The target is a YdhG-like domain-containing protein from Photobacterium.

Target sequence: MSTLKTRPTQASVTAFIAALSDSQQQADSHQLLALLNELSGKTAVLWGDSLIGFGTYFYSNTAGKHFSWPMIAFSPRKGKLTLYFMLGFAAHQKQLKQLGKHKLGKSCLYIKRLQDINLSVLREMLNQHIAMMKQKYPCE

Starting minibinder sequence: NPELDRKEQKMFNALQFMFPEKEDALYDAMPSMSEEEQKRKLDEYEAMKKAEMAKFDARVAEMLRQQ

Co-folded model of the target and the binder:
């Protein structure tokens, strides 16, 4: 069976979440799906094998070529949920102190379960980050 | 040239998928590291990301010159 090579539909996202072996990750993923659909106004698209993305931003490299990537996204990964904040976390430092249990990469927020975090703080961070993306880049 | 654009977007996507996988592996290994080792590994990771993006940009520029 071939891997997904085209842009998947919302049905592909639903099937991907249903195939997760961890039922808590399934529940958490459905919760994030609903939240990001609401905040972004976009239907989720599965990018590659596991990246659930909402909207698209357009980046131009130094040669003037345009590339697209999800505006905001998450991925259920083994033992964690990863949320992708492509502009990083400099603007979110106060909220991160109130968020609950998490770890950070440069553009990744790692949490084990949504029950470990304050969802209203996460909502505020995501809403602010979406606005930041739309201000900095062309978005759809 | 839509065929070239699709090829370059696939290359970009491959990089964008690779970085979180390497970061996840580093994150999983960090609890067994000293603070100095963690800093060194994070610096190495950031240097790797910069080098890979530079190589990607150079490959795109070369493909444009051959168009």
């Amino acid at each position: 069976m071939s891997t997904l090579k085209t842009r998947p539909t919302q049905a592909s996202v639903t099937a991907f979440i249903a195939a997760l072996s961890d039922s808590q990750q399934q529940a958490d993923s459905h919760q994030l799906l609903a939240l990001l659909n609401e905040l972004s106004g976009k239907t989720a698209v599965l990018w590659g094998d596991s990246l659930i993305g909402f909207g698209t931003y357009f980046y131009s490299n130094t040669a003037g070529k345009h590339f697209s990537w999800p505006m905001i996204a998450f991925s259920p990964r083994k033992g964690k949920l990863t949320l992708y904040f492509m502009l990083g976390f400099a603007a979110h430092q106060k909220q991160l102190k109130q968020l609950g249990k998490h770890k950070l990469g440069k553009s990744c927020l790692y949490i084990k379960r949504l029950q470990d975090i304050n969802l209203s703080v996460l909502r505020e961070m995501l809403n602010q980050h979406i606005a930041m993306m739309k201000q900095k880049y062309p978005c759809e | 040239n839509p065929e070239l654009d699709r090829k370059e977007q696939k290359m970009f996507n491959a990089l964008q998928f690779m970085f979180p996988e390497k970061e996840d592996a580093l994150y999983d290994a960090m609890p067994s590291m000293s603070e100095e080792e963690q800093k060194r590994k994070l610096d190495e990771y950031e240097a790797m990301k910069k080098a890979e993006m530079a190589k990607f940009d150079a490959r795109v520029a070369e493909m444009l010159r051959q168009q």

All structures and binding changes here are computed predictions, not experimental observations.

The first mutant applies F56N to the starting design, which is our template until something outperforms it. F56, on binder helix 2, rests against target F67. The edit is predicted to hurt binding. No reliable bound arrangement emerges, but a small polar amide is probably a poor substitute for a ring beside F67.

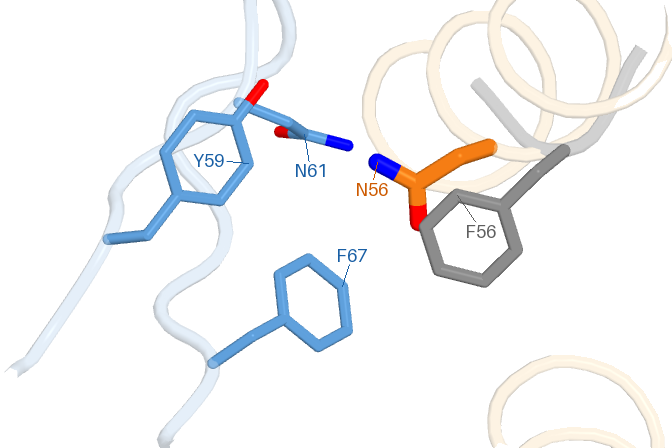
F56N is overlaid on the earlier design's pose near target Y59, N61 and F67, with the old side chain gray, the new one orange and target residues blue. Throughout, dashed lines are the polar contacts of just the one model drawn; the description keeps to bonds found in a majority of the models.

Y27F removes the hydroxyl from a helix 1 tyrosine lying against target K103 and Y110. This mutant is modelled to bind much like the template, and ties are not carried forward. F27 keeps both contacts and adds target L104, suggesting that the hydroxyl is dispensable.

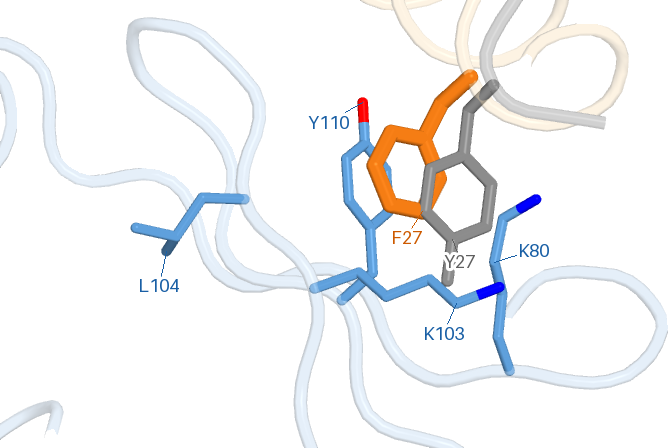
Y27F is shown with target K80, K103, L104 and Y110.

E21Y/E23D changes two helix 1 glutamates. E21 grazes target R77, while E23 touches target G105 and C108 and hydrogen-bonds to Y110 and the K106 backbone. Relative to the template, the pair is expected to bind worse, and is dropped. The complex cannot be placed reliably. Aspartate may be too short for those hydrogen bonds, though either edit could be responsible.

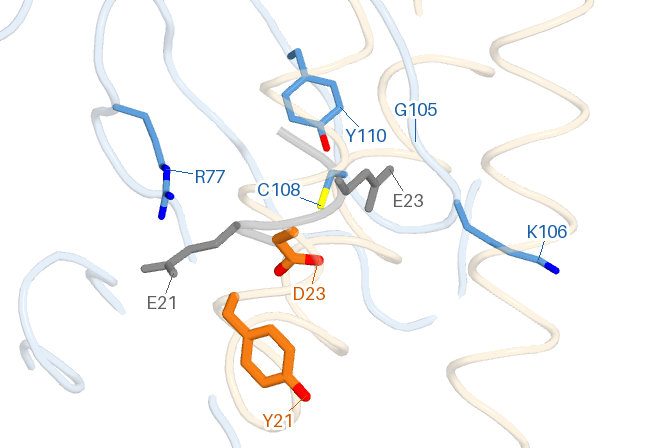
E21Y/E23D is overlaid on the earlier pose beside target R77, G105, K106, C108 and Y110.

E23L changes only the glutamate that bonds to target K106 and Y110. It is predicted to leave the binder less able to bind, so E23 stays. Again the pose is uncertain, but leucine's side chain cannot hydrogen-bond, which plausibly explains the loss.

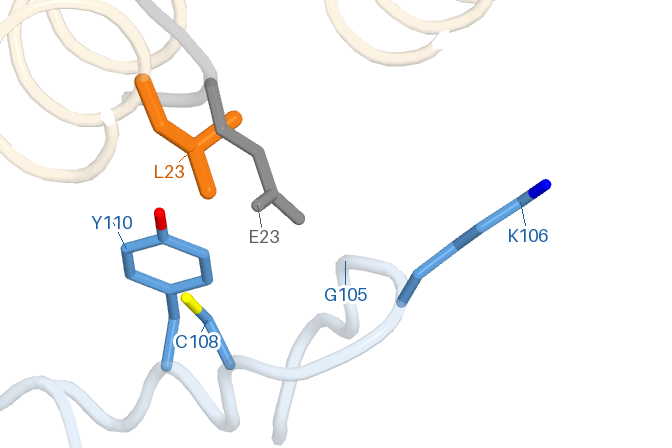
E23L is shown with target G105, K106, C108 and Y110.

D24E/D57L alters one aspartate on each helix. D24 forms salt bridges with target R77 and K80, and D57 hydrogen-bonds to target N61. Computed binding suffers, and the pair is set aside. Without a trustworthy pose, contacts cannot tell us why.

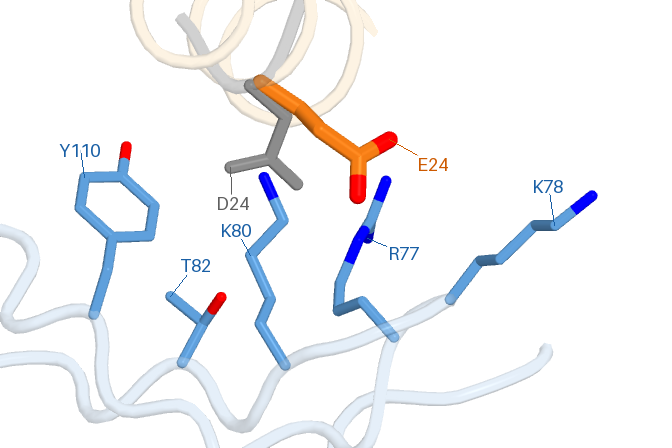
D24E is overlaid on the earlier pose near target R77, K78, K80, T82 and Y110.

P20L replaces a helix 1 proline that sits against target Y84. The mutant is predicted to bind far more tightly and becomes the template. L20 keeps Y84 and also reaches target L51. A larger nonpolar side chain probably fills this patch better, and removing proline, which cannot donate a backbone hydrogen bond, may steady the helix.

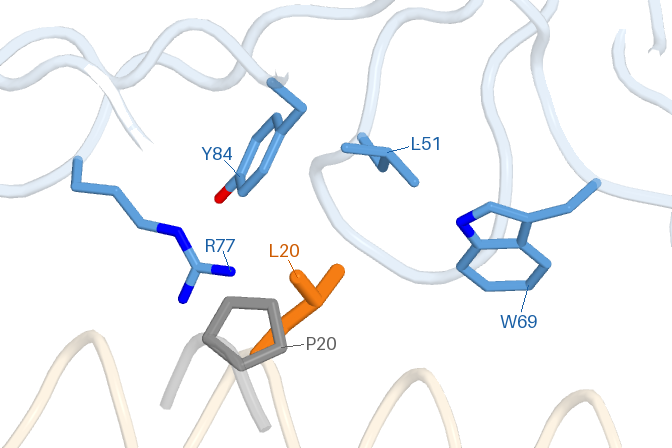
P20L is shown with target L51, W69, R77 and Y84.

D24E/L64D comes next. In the template, D24 pairs with target R77 and K80, while L64 on helix 2 only brushes target A63. The mutant is expected to bind better and becomes the template. E24 keeps both salt bridges and now also leans on K80, while D64 gains a bridge to target K65. Both acids plausibly suit these basic neighbours, but neither can be credited alone. Binder L20 loses target L51, so that contact seems inessential.

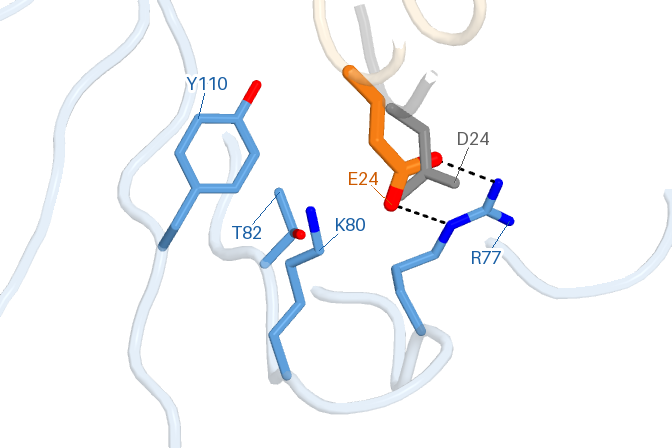
D24E is shown with target R77, K80, T82 and Y110.

E8Q/Q66A changes E8, which bridges to target K65 and touches F67, and Q66, which has no lasting partner. Predicted binding is about as good as before, so the template stands. Q8 keeps F67 and hydrogen-bonds to K65, perhaps compensating for the lost charge. A66 stays unengaged.

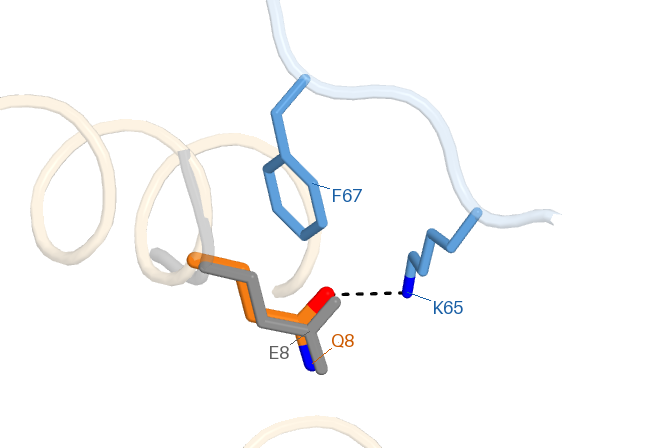
E8Q is shown with target K65 and F67.

K22V edits a helix 1 lysine with no persistent target contact. It neither helps nor hurts computed binding and is not kept. Valine finds no partner either, which likely explains the tie.

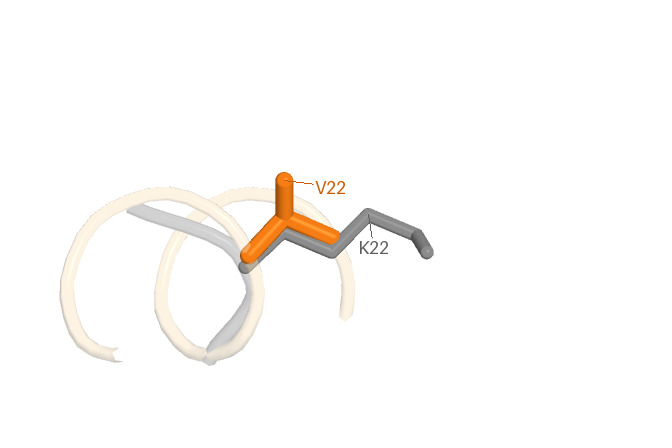
K22V is shown with no target residue close enough to draw.

N13H/E46H replaces N13, which lies on target W69, and E46, which touches and forms a salt bridge with target K106. The mutant is modelled to bind more loosely and is dropped. H13 adds target W47 and a hydrogen bond to the S68 backbone, but binder F12 loses W69, and H46 touches K106 without the bridge. The losses may outweigh the gains, though the edits are not separated.

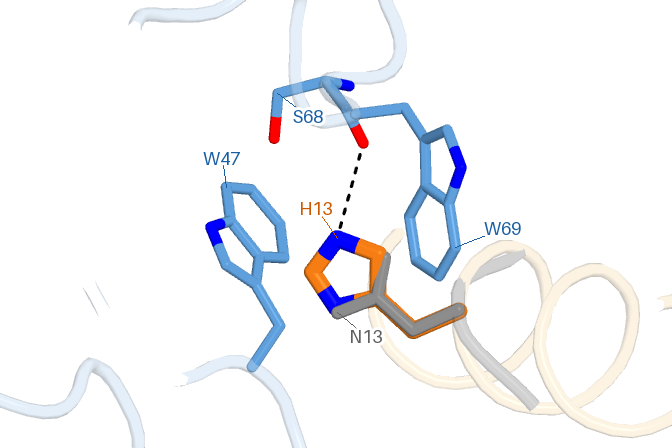
N13H is shown with target W47, S68 and W69.

N13V changes only that asparagine beside target W69. Relative to the template, it is expected to bind about the same, so N13 stays. V13 touches target W47 and W69, but binder F12 loses W69 and other contacts slip, so the changes may cancel.

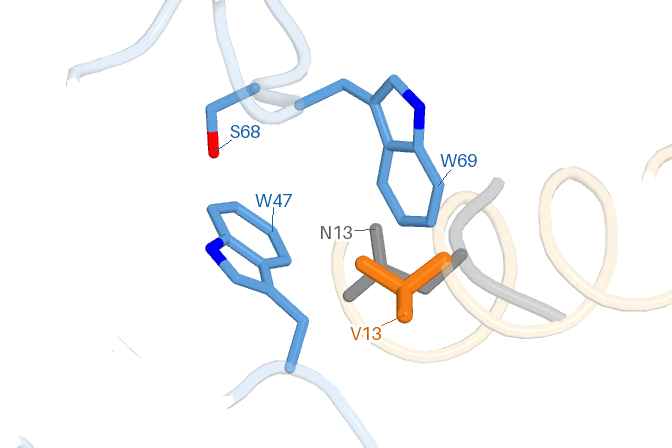
N13V is shown with target W47, S68 and W69.

F56Y adds a hydroxyl to the ring resting on target F67. It is predicted to leave the binder far less able to bind, and is rejected. Y56 still meets F67, and binder D57 even gains a hydrogen bond to target Y59, so the contacts do not explain the drop. One possibility is that the hydroxyl is costly to bury.

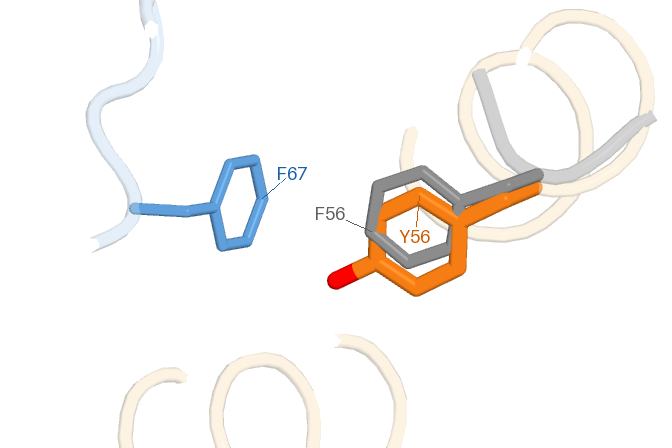
F56Y is shown with target F67.

E8Q now appears alone, neutralizing the glutamate beside target K65 and F67. Computed binding is neither helped nor hurt, and E8 stays. Q8 again keeps F67 and trades the salt bridge for a hydrogen bond, suggesting that a neutral polar partner suffices here.

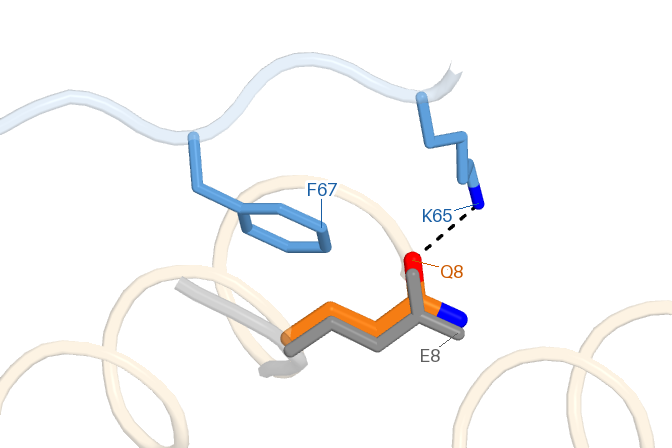
E8Q is shown beside target K65 and F67.

F56I/V60N changes two helix 2 residues that both press on target F67. The mutant is predicted to bind far more loosely and is discarded. I56 holds no stable contact, and N60 only skims target N61 and F67. Losing the nonpolar cover over F67 is the likely cause, although each edit's share is unknown.

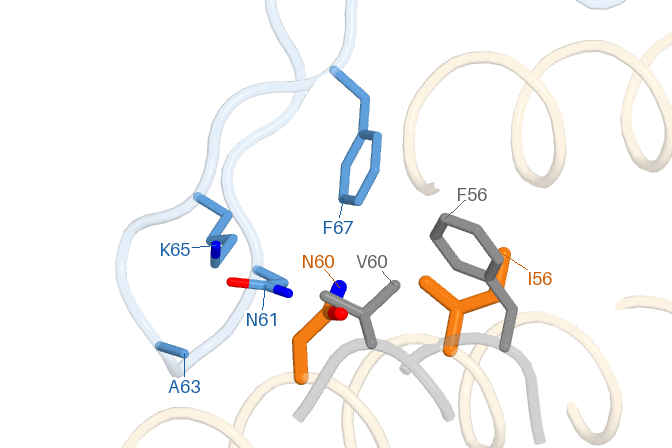
F56I/V60N is shown with target N61, A63, K65 and F67.

K49Q edits a helix 2 lysine without a regular target partner. It is expected to bind about as well as the template and is not adopted. Q49 hydrogen-bonds to target K106 while binder E46 loses its bridge to that lysine, apparently an even trade.

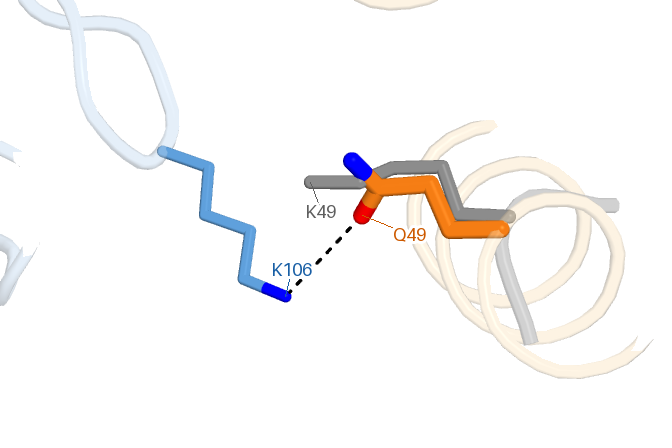
K49Q is shown with target K106.

Q16A trims a glutamine lying against target W69. The binder is predicted to remain about as able to bind, and Q16 stays. Alanine still touches W69, so the amide probably adds little.

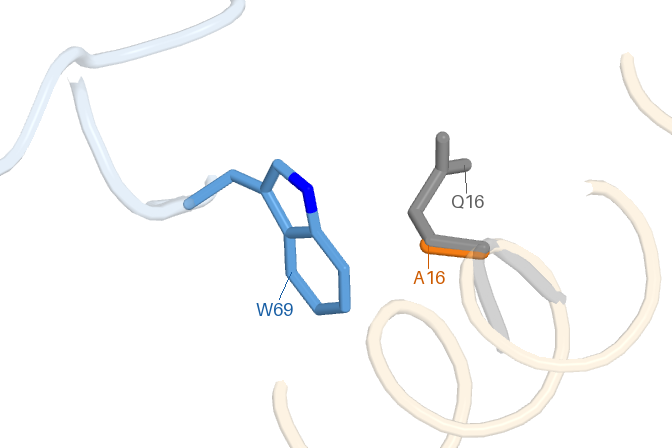
Q16A is shown with target W69.

E8D/E24W shortens the acid beside target K65 and F67 and replaces the one bridging target R77 and K80. The pair hurts computed binding and is dropped. D8 keeps its contacts, whereas W24 lies against target S75, R77 and Y110 with no salt bridges. Binder E21 and E46 lose theirs too. Lost charge pairing is the likeliest reason, though neither edit is isolated.

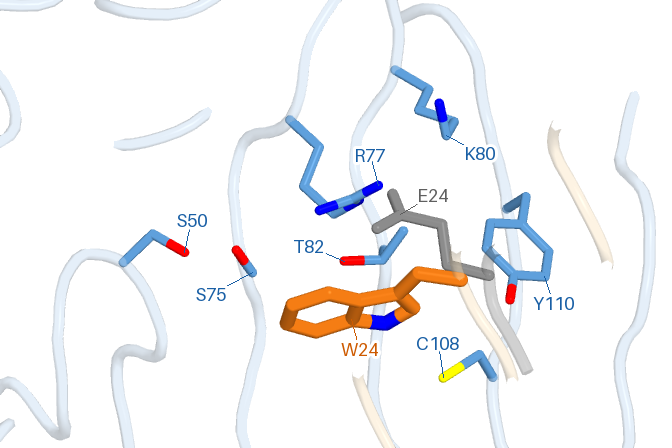
E24W is shown with target residues including S75, R77, K80 and Y110.

F17D/E23Q changes F17, which nestles among target W47, G48, L51 and W69, and E23, which now hydrogen-bonds to the backbone of target K106 and S107. The mutant is modelled to bind far more weakly and is rejected. D17 leaves the nonpolar patch for target K5 and T6, while Q23 keeps the K106 bond but loses S107. A charge probably suits that patch badly, but E23Q may contribute.

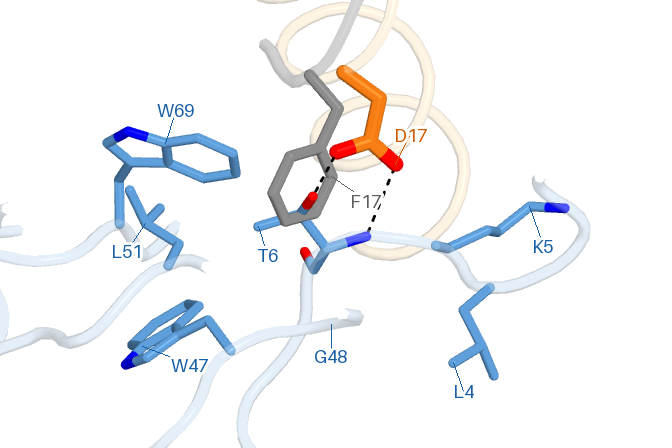
F17D is shown with target L4, K5, T6, W47, G48, L51 and W69.

N13V/D57L replaces residues touching target W69 and N61, respectively. Relative to the template, predicted binding is about the same, and neither edit is kept. V13 again adds target W47 as binder F12 loses W69, and L57 only grazes target Y59, N61 and F67. Neither position seems to need a polar side chain in this template.

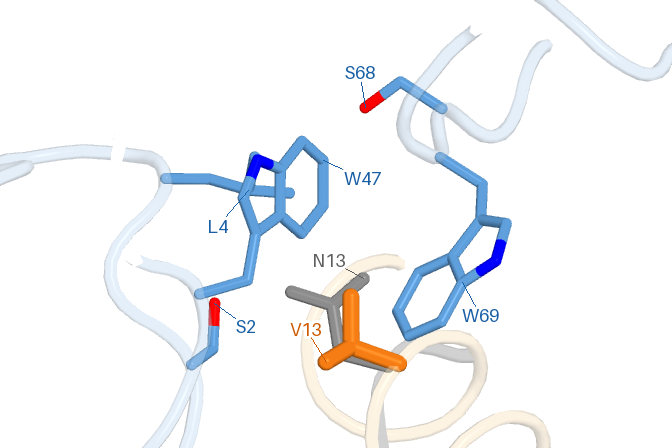
N13V is shown with target S2, L4, W47, S68 and W69.

The best design overall is P20L/D24E/L64D, predicted to bind far better than the start.

Final sequence: NPELDRKEQKMFNALQFMFLEKEEALYDAMPSMSEEEQKRKLDEYEAMKKAEMAKFDARVAEMDRQQ

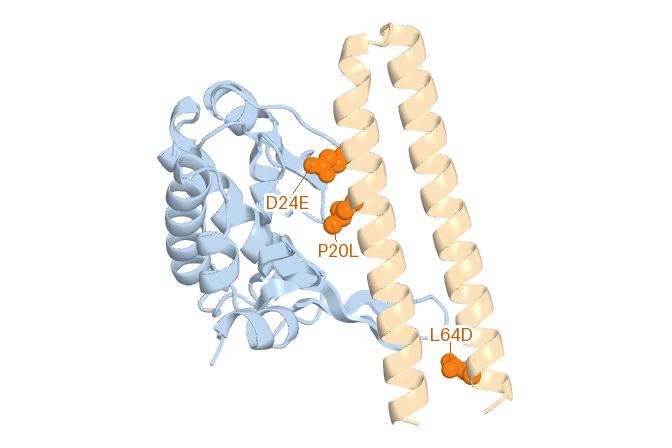
The final complex shows the target in pale blue, the binder in pale orange and the side chains of P20L/D24E/L64D as orange spheres.

The predictions favor a binder that covers this target's aromatic residues with nonpolar side chains. On helix 1, that means leucine at 20 against target Y84, the clearest single gain, with F17 on target W47, L51 and W69, and F12 on target Y59, F67 and W69. On helix 2, F56 and V60 cover target F67. Both asparagine and tyrosine at 56 lower predicted binding, so even a similar ring is risky.

The predictions also favor acids facing the target's basic residues: binder E24 with R77 and K80, E46 with K106, and D64 with K65, although this evidence comes from paired edits. Binder E23 is best kept for its hydrogen bonds to the target loop around K106. Binder positions 8, 13, 16, 22, 27 and 49 each tolerate the single edit tried, without predicted gain. Avoid putting polar groups on the aromatic patches or trading these acids for bulk, and do not assume that an added contact means better predicted binding.